The binder covers a surface on a Rhodospirillales thioesterase made of a helix near the N-terminus, a short stretch of strand and several surrounding loops. The starting design is a minibinder of three helices and 63 residues.

Target sequence: MLDQSLDPTHALHLLAPETRDPRLRGFSVFDPSDPHETNCGPFYCRSDEQGGLLFAFLATAHQCNSRGQLHGGLLMTFADLVIAGTAVHGFPEEAAVTVSLTSNFAAAGTIDRLITGRADVTRRTGSMCFLTATIACEDQTLLTCSAVMKRIARNRLTG

Starting binder: MSKFKRDAKYFIREIEKADPKSPEFQSPINQFIIYVQGFFDPKSPEERELVKTAVTTALKLMQ

The two are predicted to dock like this:
Amino acid sequence: MLDQSLDPTHALHLLAPETRDPRLRGFSVFDPSDPHETNCGPFYCRSDEQGGLLFAFLATAHQCNSRGQLHGGLLMTFADLVIAGTAVHGFPEEAAVTVSLTSNFAAAGTIDRLITGRADVTRRTGSMCFLTATIACEDQTLLTCSAVMKRIARNRLTG
Amino acid sequence: MSKFKRDAKYFIREIEKADPKSPEFQSPINQFIIYVQGFFDPKSPEERELVKTAVTTALKLMQ
């Protein structure tokens, strides 16, 4: 049994992502309080020089099937985060609720690789946000996404 | 008031509300860090002061 005081998911991954991989310098865990993202992640995020978001994670065994390929459902969880985080970027008092997420899986992701994600807002209305996203390993596209998100106030997540 | 000023004040409030003894205390800090990375060159004294205030607030609460 792993020592709980040294659990890599809780202590090391949350505080110093670049110790796992130097390419994670400047990244932070996107939401340490989210139990699902914590369980299946960690998932990281940073802003770039243009103010856009870049998301990343290091593919590890618990995210893969028995053949060492990233689970399609894990990639969908990551895509949902990439899309939701991008939808609310610049709107800190809002949250996003997924209405529709459609993915086309173009290639398999493999263990020990850095996986990245970006989304673009194609349209923002008063109540909705429309986005596209790409999840990649280096310069290889793993999946593309199209999404519709409902815009809500952060303090009224069910209303 | 500029959008940056409104957003920074929101983050400061969220950091101040967070329980420093809670494992979730890091969430509003991480969200603020991600937000301000795109503003490494704030254009005005007011924007620079708001970033300083948010960082100082987080540091005090972490003690």

All structures and outcomes here are computed, and none is measured. Each trial makes substitutions in the template, the best binder so far, and is compared with it.

## Trial 1: I34L, Y35T

Once I34L and Y35T are introduced, the predicted interaction weakens. In helix 2 of the starting design, I34 rests against the target's S28, F30, C45 and R46, while Y35 only grazes the target's S47 and H89. The variant cannot be placed with confidence. Leucine's different branching may fit poorly, or threonine may be too small, but either way neither is kept.

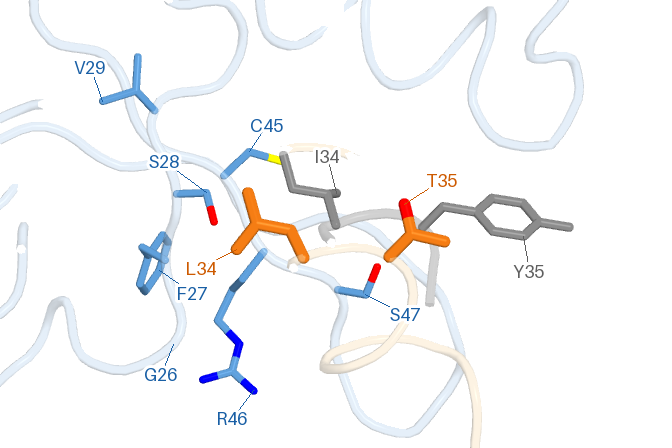
I34L and Y35T laid onto the template's pose near target S28, C45, R46 and S47, with old side chains gray, new ones orange and target residues blue. Only one of the repeated predictions is pictured each time, with dashes for its possible hydrogen bonds; some don't hold up in repeat predictions, and the text doesn't count them.

## Trial 2: D7N

With D7N installed, the binder is predicted to be far superior. Position 7, in helix 1, still leans on the target's P92, but now also hydrogen-bonds to the backbone of target G90, a role the binder's K3 gives up. Asparagine can donate a hydrogen bond to a backbone carbonyl where charged aspartate cannot, which plausibly explains the gain. Binder F39 also settles against target H89 and G90. This variant becomes the template.

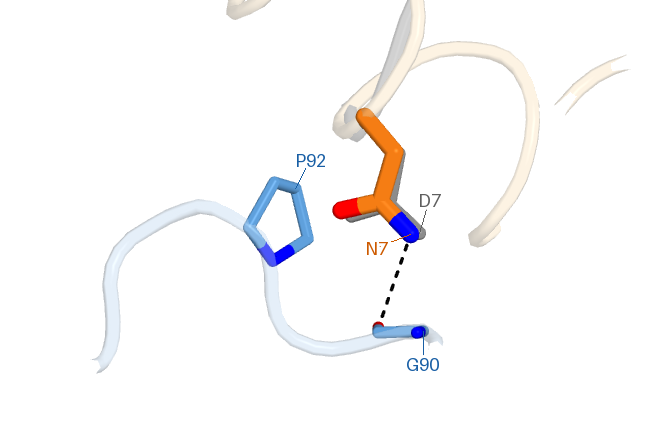
D7N beside target G90 and P92.

## Trial 3: F11I, S27D, Y35Q, Q37D

Carrying F11I, S27D, Y35Q and Q37D, the binder is expected to bind much less readily. No reliable pose emerges. In the template, F11 lies on target P92, S27 hydrogen-bonds to target D31, and Q37 bonds to the backbone of target G26 and S47. Aspartate at 27 could repel its acidic partner, and at 37 it is shorter and lacks an amide donor. Two aromatic rings also disappear, so blame cannot be assigned. The template stays.

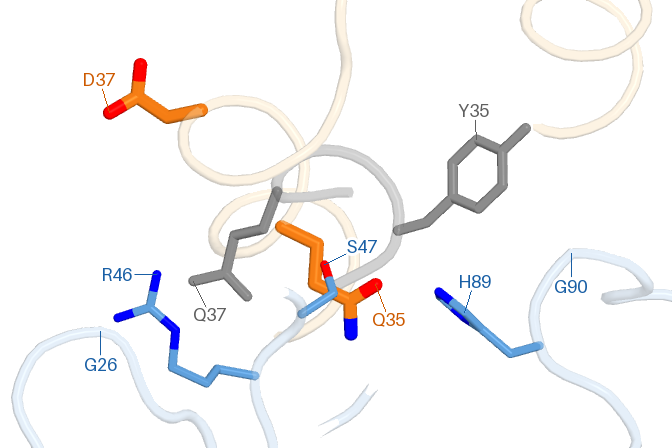
Q37D and Y35Q laid onto the template's pose near target G26, R46, S47, H89 and G90.

## Trial 4: K17L

For the K17L variant, the modelled interface binds worse. K17, in helix 1, brushes the target's terminal T158 and G159, whereas leucine finds no lasting partner. Binder Q31 also stops resting on target F30. This exposed edge may suit a long polar side chain better, and lysine is retained.

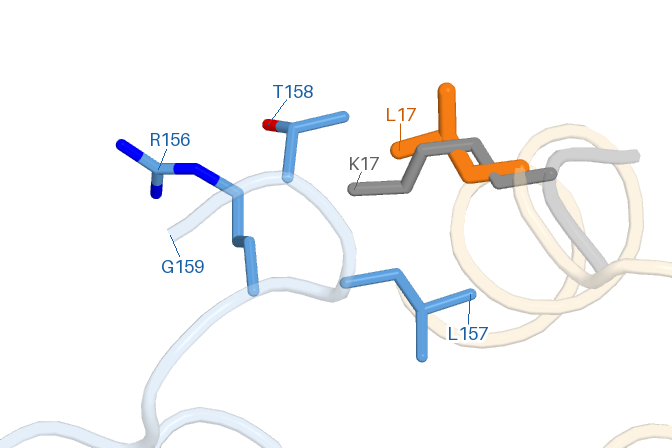
K17L near target R156, L157, T158 and G159.

## Trial 5: E14D

Variant E14D behaves as a compromised binder in the prediction. E14, in helix 1, has no persistent contact, yet the shorter aspartate forms a salt bridge with target R154. The contacts therefore do not explain the loss, although aspartate's lower helix propensity might. E14 stays.

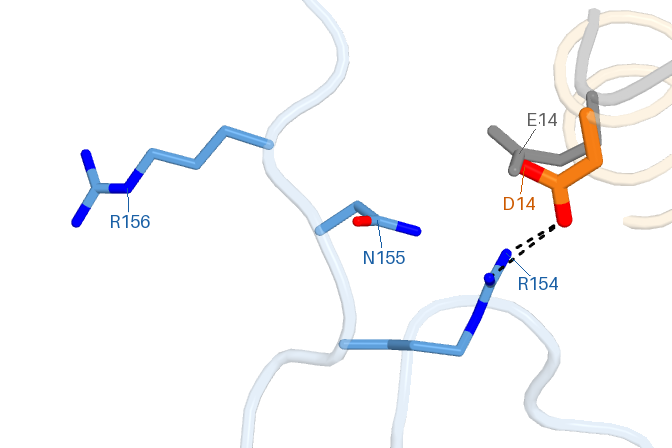
E14D near target R154, N155 and R156.

## Trial 6: F11Y, K52R

Once F11Y and K52R are introduced, the computed interaction strengthens. Tyrosine keeps an aromatic ring on target P92, a pairing that generally suits proline. In helix 3, arginine reaches target L2, where lysine had no regular partner. Elsewhere, binder P23 meets target S33, binder Q26 bonds to the backbone of target L15, and binder F32 meets target L12. The credit cannot be divided, and both substitutions enter the template.

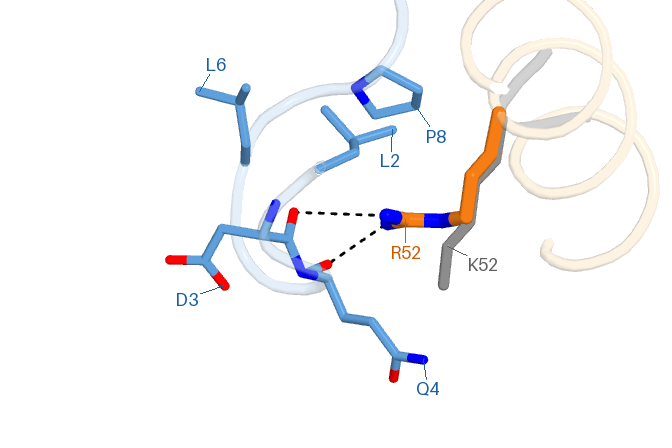
K52R near target L2, Q4 and P8, with the old binder laid onto the new pose.

## Trial 7: K3E, L61A

With K3E and L61A installed, the binder is predicted to be about equivalent. Position 3 only skims target G90 with either charge, and position 61 stays clear of the interface. Binder V36 loses touch with target T9 at no evident cost. The template is unchanged.

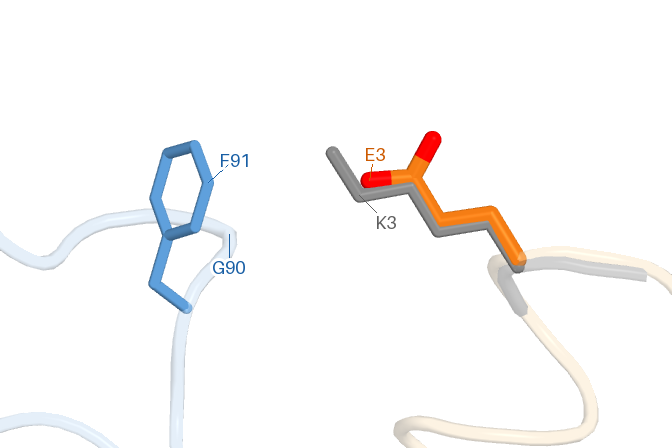
K3E near target G90 and F91.

## Trial 8: L61A

Given L61A alone, the binder is expected to bind much as before. Neither side chain at this helix 3 position engages the target, and alanine suits a helix well. Together with trial 7, this suggests that K3E is also roughly neutral. The template keeps L61.

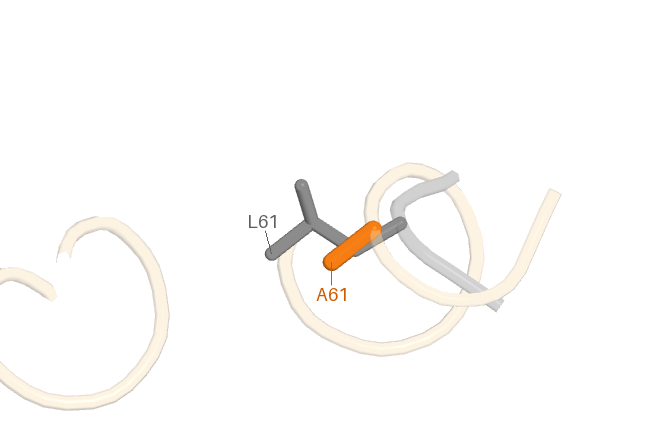
L61A, with no target residue close enough to draw.

## Trial 9: Y35K

For the Y35K variant, the predicted interface binds far worse. Y35 makes only glancing contact with target H89 and G90, yet lysine leaves no dependable pose. Such light contacts do not explain the effect. The ring may support the binder's own fold or shield the interface, which would also fit the losses in trials 1 and 3, where threonine and glutamine replace it. Y35 stays.

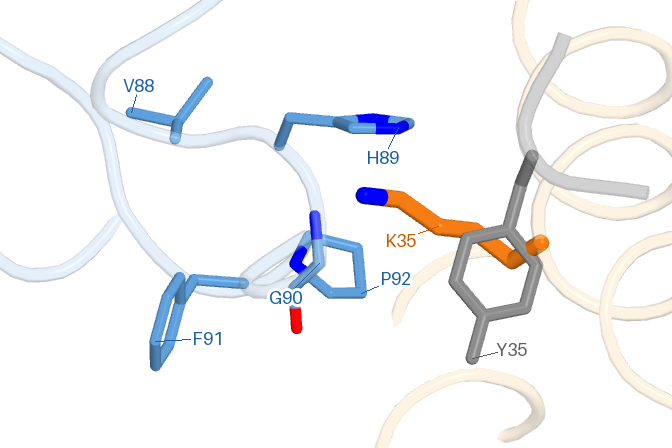
Y35K laid onto the template's pose near target H89, G90, F91 and P92.

## Trial 10: E47N

Variant E47N is modelled as equivalent to the template. Neither residue at this helix 3 position holds a contact with the target, so removing the charge seems to matter little. It is not adopted.

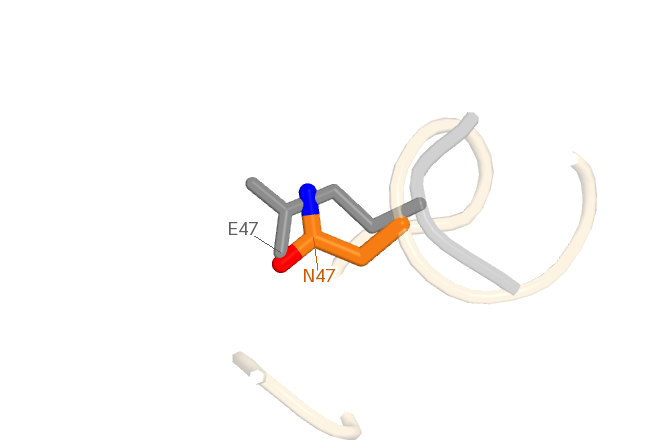
E47N, with no target residue within drawing range.

## Trial 11: R13K, F32M, R48G, A58T

Once R13K, F32M, R48G and A58T are introduced, the predicted interaction weakens. Lysine drops R13's salt bridge with target E93, methionine gives up F32's contact with target L12, and glycine nearly loses R48's contact with target P8. Glycine may also loosen helix 3. Threonine at 58 sits more snugly against target L15, but apparently does not compensate. No single cause is isolated, and all four are discarded.

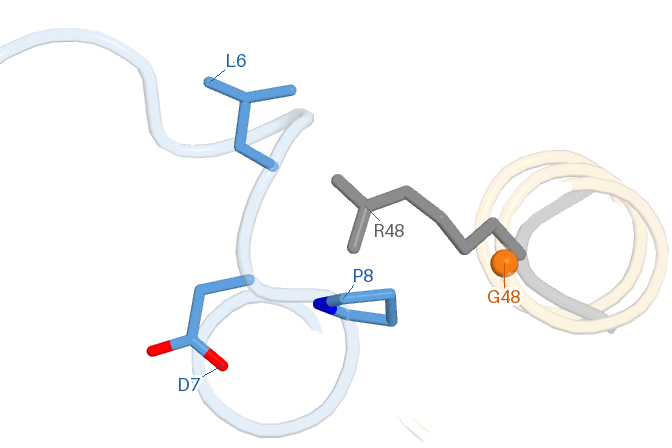
R48G near target L6, D7 and P8.

## Trial 12: K3E, P28A, F39T, L61A

With K3E, P28A, F39T and L61A installed, the binder is predicted to be superior. Threonine abandons F39's contacts with target H89 and G90, positions 28 and 61 remain uninvolved, and position 3 still just skirts target G90. Binder E24 gains contact with target S33, which hardly explains the improvement. Since K3E and L61A look neutral in earlier trials, P28A or F39T is the likelier source, perhaps because alanine steadies helix 2. All four join the template.

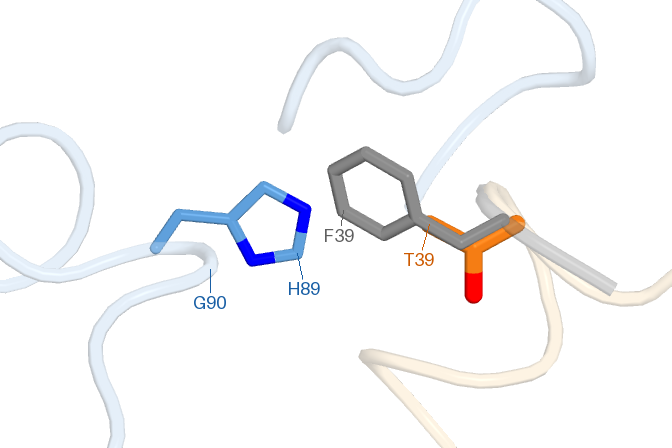
F39T near target H89 and G90.

## Trial 13: K17Y, S27L, Q31M, R52L

Bearing K17Y, S27L, Q31M and R52L, the binder is expected to bind far less readily. Leucine at 27 and methionine at 31 still touch the target's loop, but cannot make the old hydrogen bonds to its D31 and the backbone of its F30. Leucine at 52 loses R52's contact with target Q4, and position 17 has no partner before or after. The binder shifts, and its R13 separates from target E93. Trading polar groups for greasy ones probably removes the bonds that position it. The template stays.

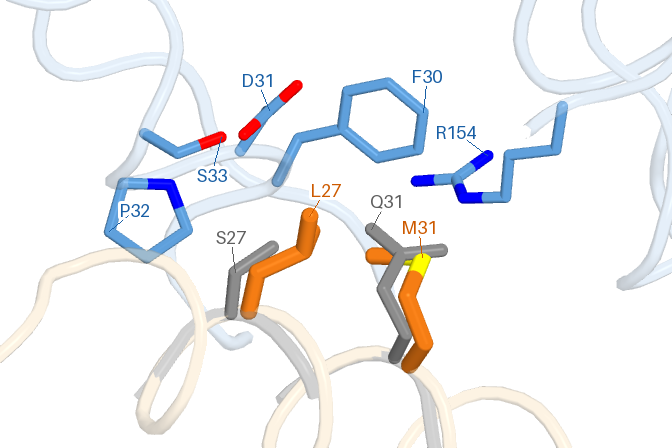
S27L and Q31M near target F30, D31, P32 and S33.

## Trial 14: F32M, F40W

For the F32M and F40W variant, the computed interface binds about the same. In the loop after helix 2, tryptophan extends F40's contact with target T9 to the neighboring P8 and L12, while methionine at 32 only brushes target L12 and L15. Binder S27 gains hydrogen bonds to target S33, but binder R13 loses its salt bridge. Gains and losses may cancel, and neither substitution is kept.

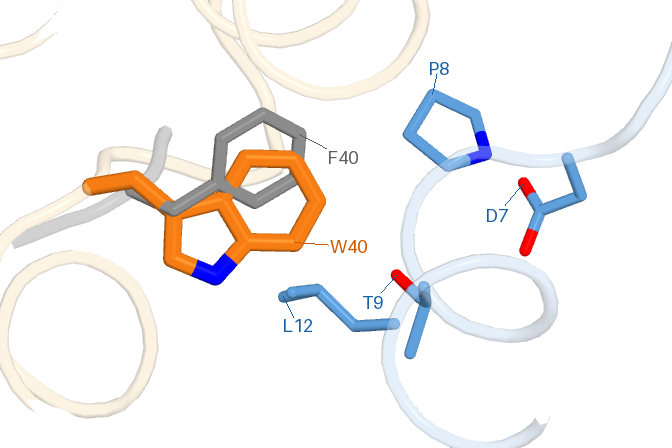
F40W near target P8, T9 and L12.

## Trial 15: Y11D, N30V, I33V, M62L

Variant Y11D, N30V, I33V, M62L behaves as a badly compromised binder in the prediction. Its pose is uncertain. Aspartate removes the ring from target P92, valine at 30 cannot make N30's hydrogen bond to the backbone of target V29, and valine at 33 offers less bulk to target L12 and H13. M62 is only marginally in touch with target L15. Several losses could contribute, and the template is retained.

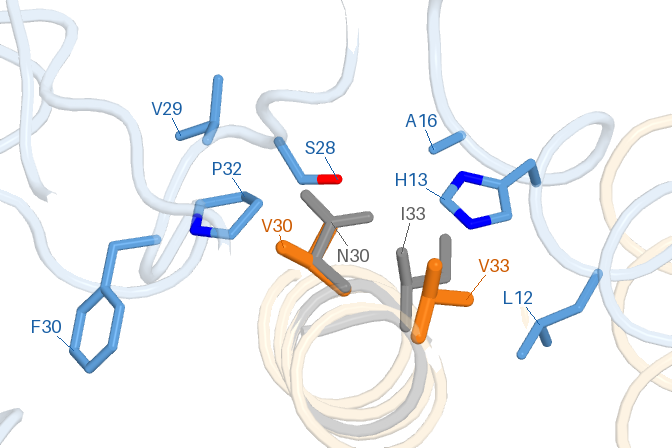
N30V and I33V laid onto the template's pose near target L12, H13, S28, V29 and P32.

## Trial 16: N30R, M62E

Once N30R and M62E are introduced, the modelled interaction weakens. Arginine spreads across target P17, S28, V29 and P32 but forfeits the backbone hydrogen bond to V29. Glutamate at 62 loses the faint contact with target L15, and binder Q26 no longer bonds to that residue's backbone. A compact amide may suit position 30 better than a long cation, though this pair cannot establish it. Neither is adopted.

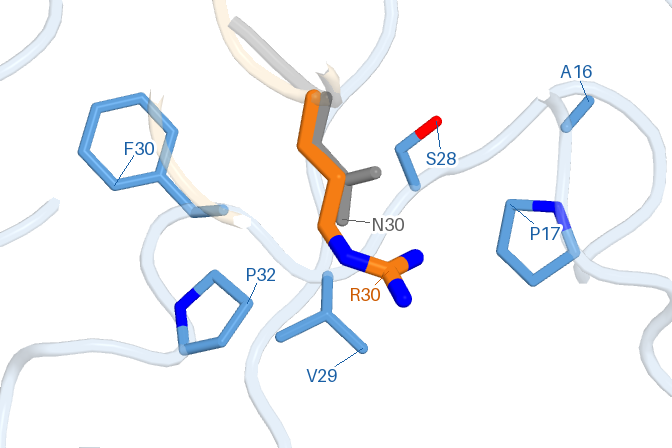
N30R near target P17, S28, V29 and P32.

## Trial 17: E14D, E24Q

With E14D and E24Q installed, the binder is predicted to be inferior. Glutamine preserves position 24's contact with target S33, and D14 again pairs with target R154. Binder R48 gains a salt bridge with target D7, but binder Y10 and Q26 lose their hydrogen bonds to the backbone of target P92 and L15. As in trial 5, an added salt bridge does not guarantee a better prediction. The template stays.

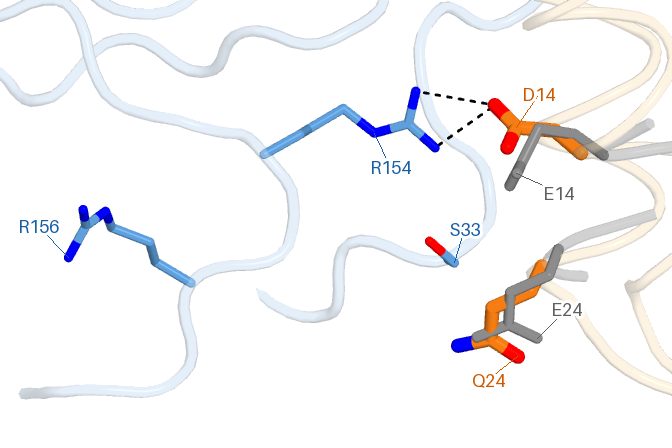
E24Q and E14D near target S33, R154 and R156.

## The final design

The best design comes from trial 12 and carries K3E, D7N, F11Y, P28A, F39T, K52R and L61A. It has a confidently modelled interface and is predicted to bind far better than the start.

Final binder: MSEFKRNAKYYIREIEKADPKSPEFQSAINQFIIYVQGTFDPKSPEERELVRTAVTTALKAMQ

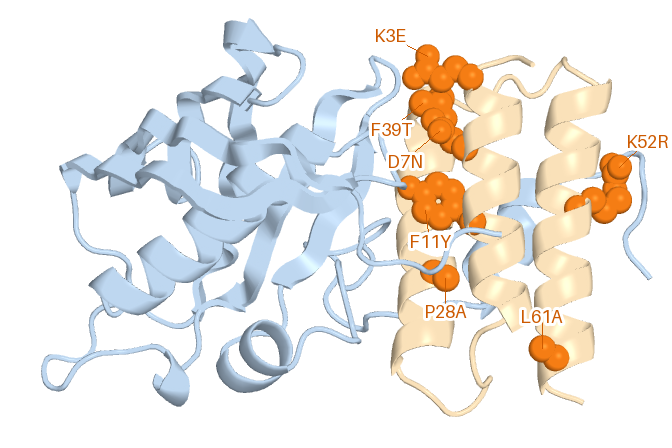
The final complex, with the target pale blue, the binder pale orange and side chains that differ from the start as orange spheres.

## What this target wants

Against the target's G90 to E93 loop, the predictions favor an amide at binder position 7, the clearest single gain, alongside aromatic rings at 10 and 11 and arginine at 13. Helix 2 carries much of the interface. Its polar Q26, S27, N30, Q31 and Q37 supply hydrogen bonds, mostly to target backbone, while its hydrophobic I29, F32, I33 and V36 cover the target's helix and I34 lies against the strand and adjoining loop. Helix 3 adds V51 and V55 against the target's helix, and arginines at 48 and 52 near the target's N-terminus. Support for most of these comes from modelled contacts and grouped substitutions.

The predictions also favor keeping Y35, E14 and K17 despite their sparse contacts, while positions 3, 47 and 61 tolerate the changes tried. They argue against lysine at 35, aspartate at 14, leucine at 17 and, less certainly, replacing helix 2's hydrogen-bonding side chains with hydrophobic or charged ones.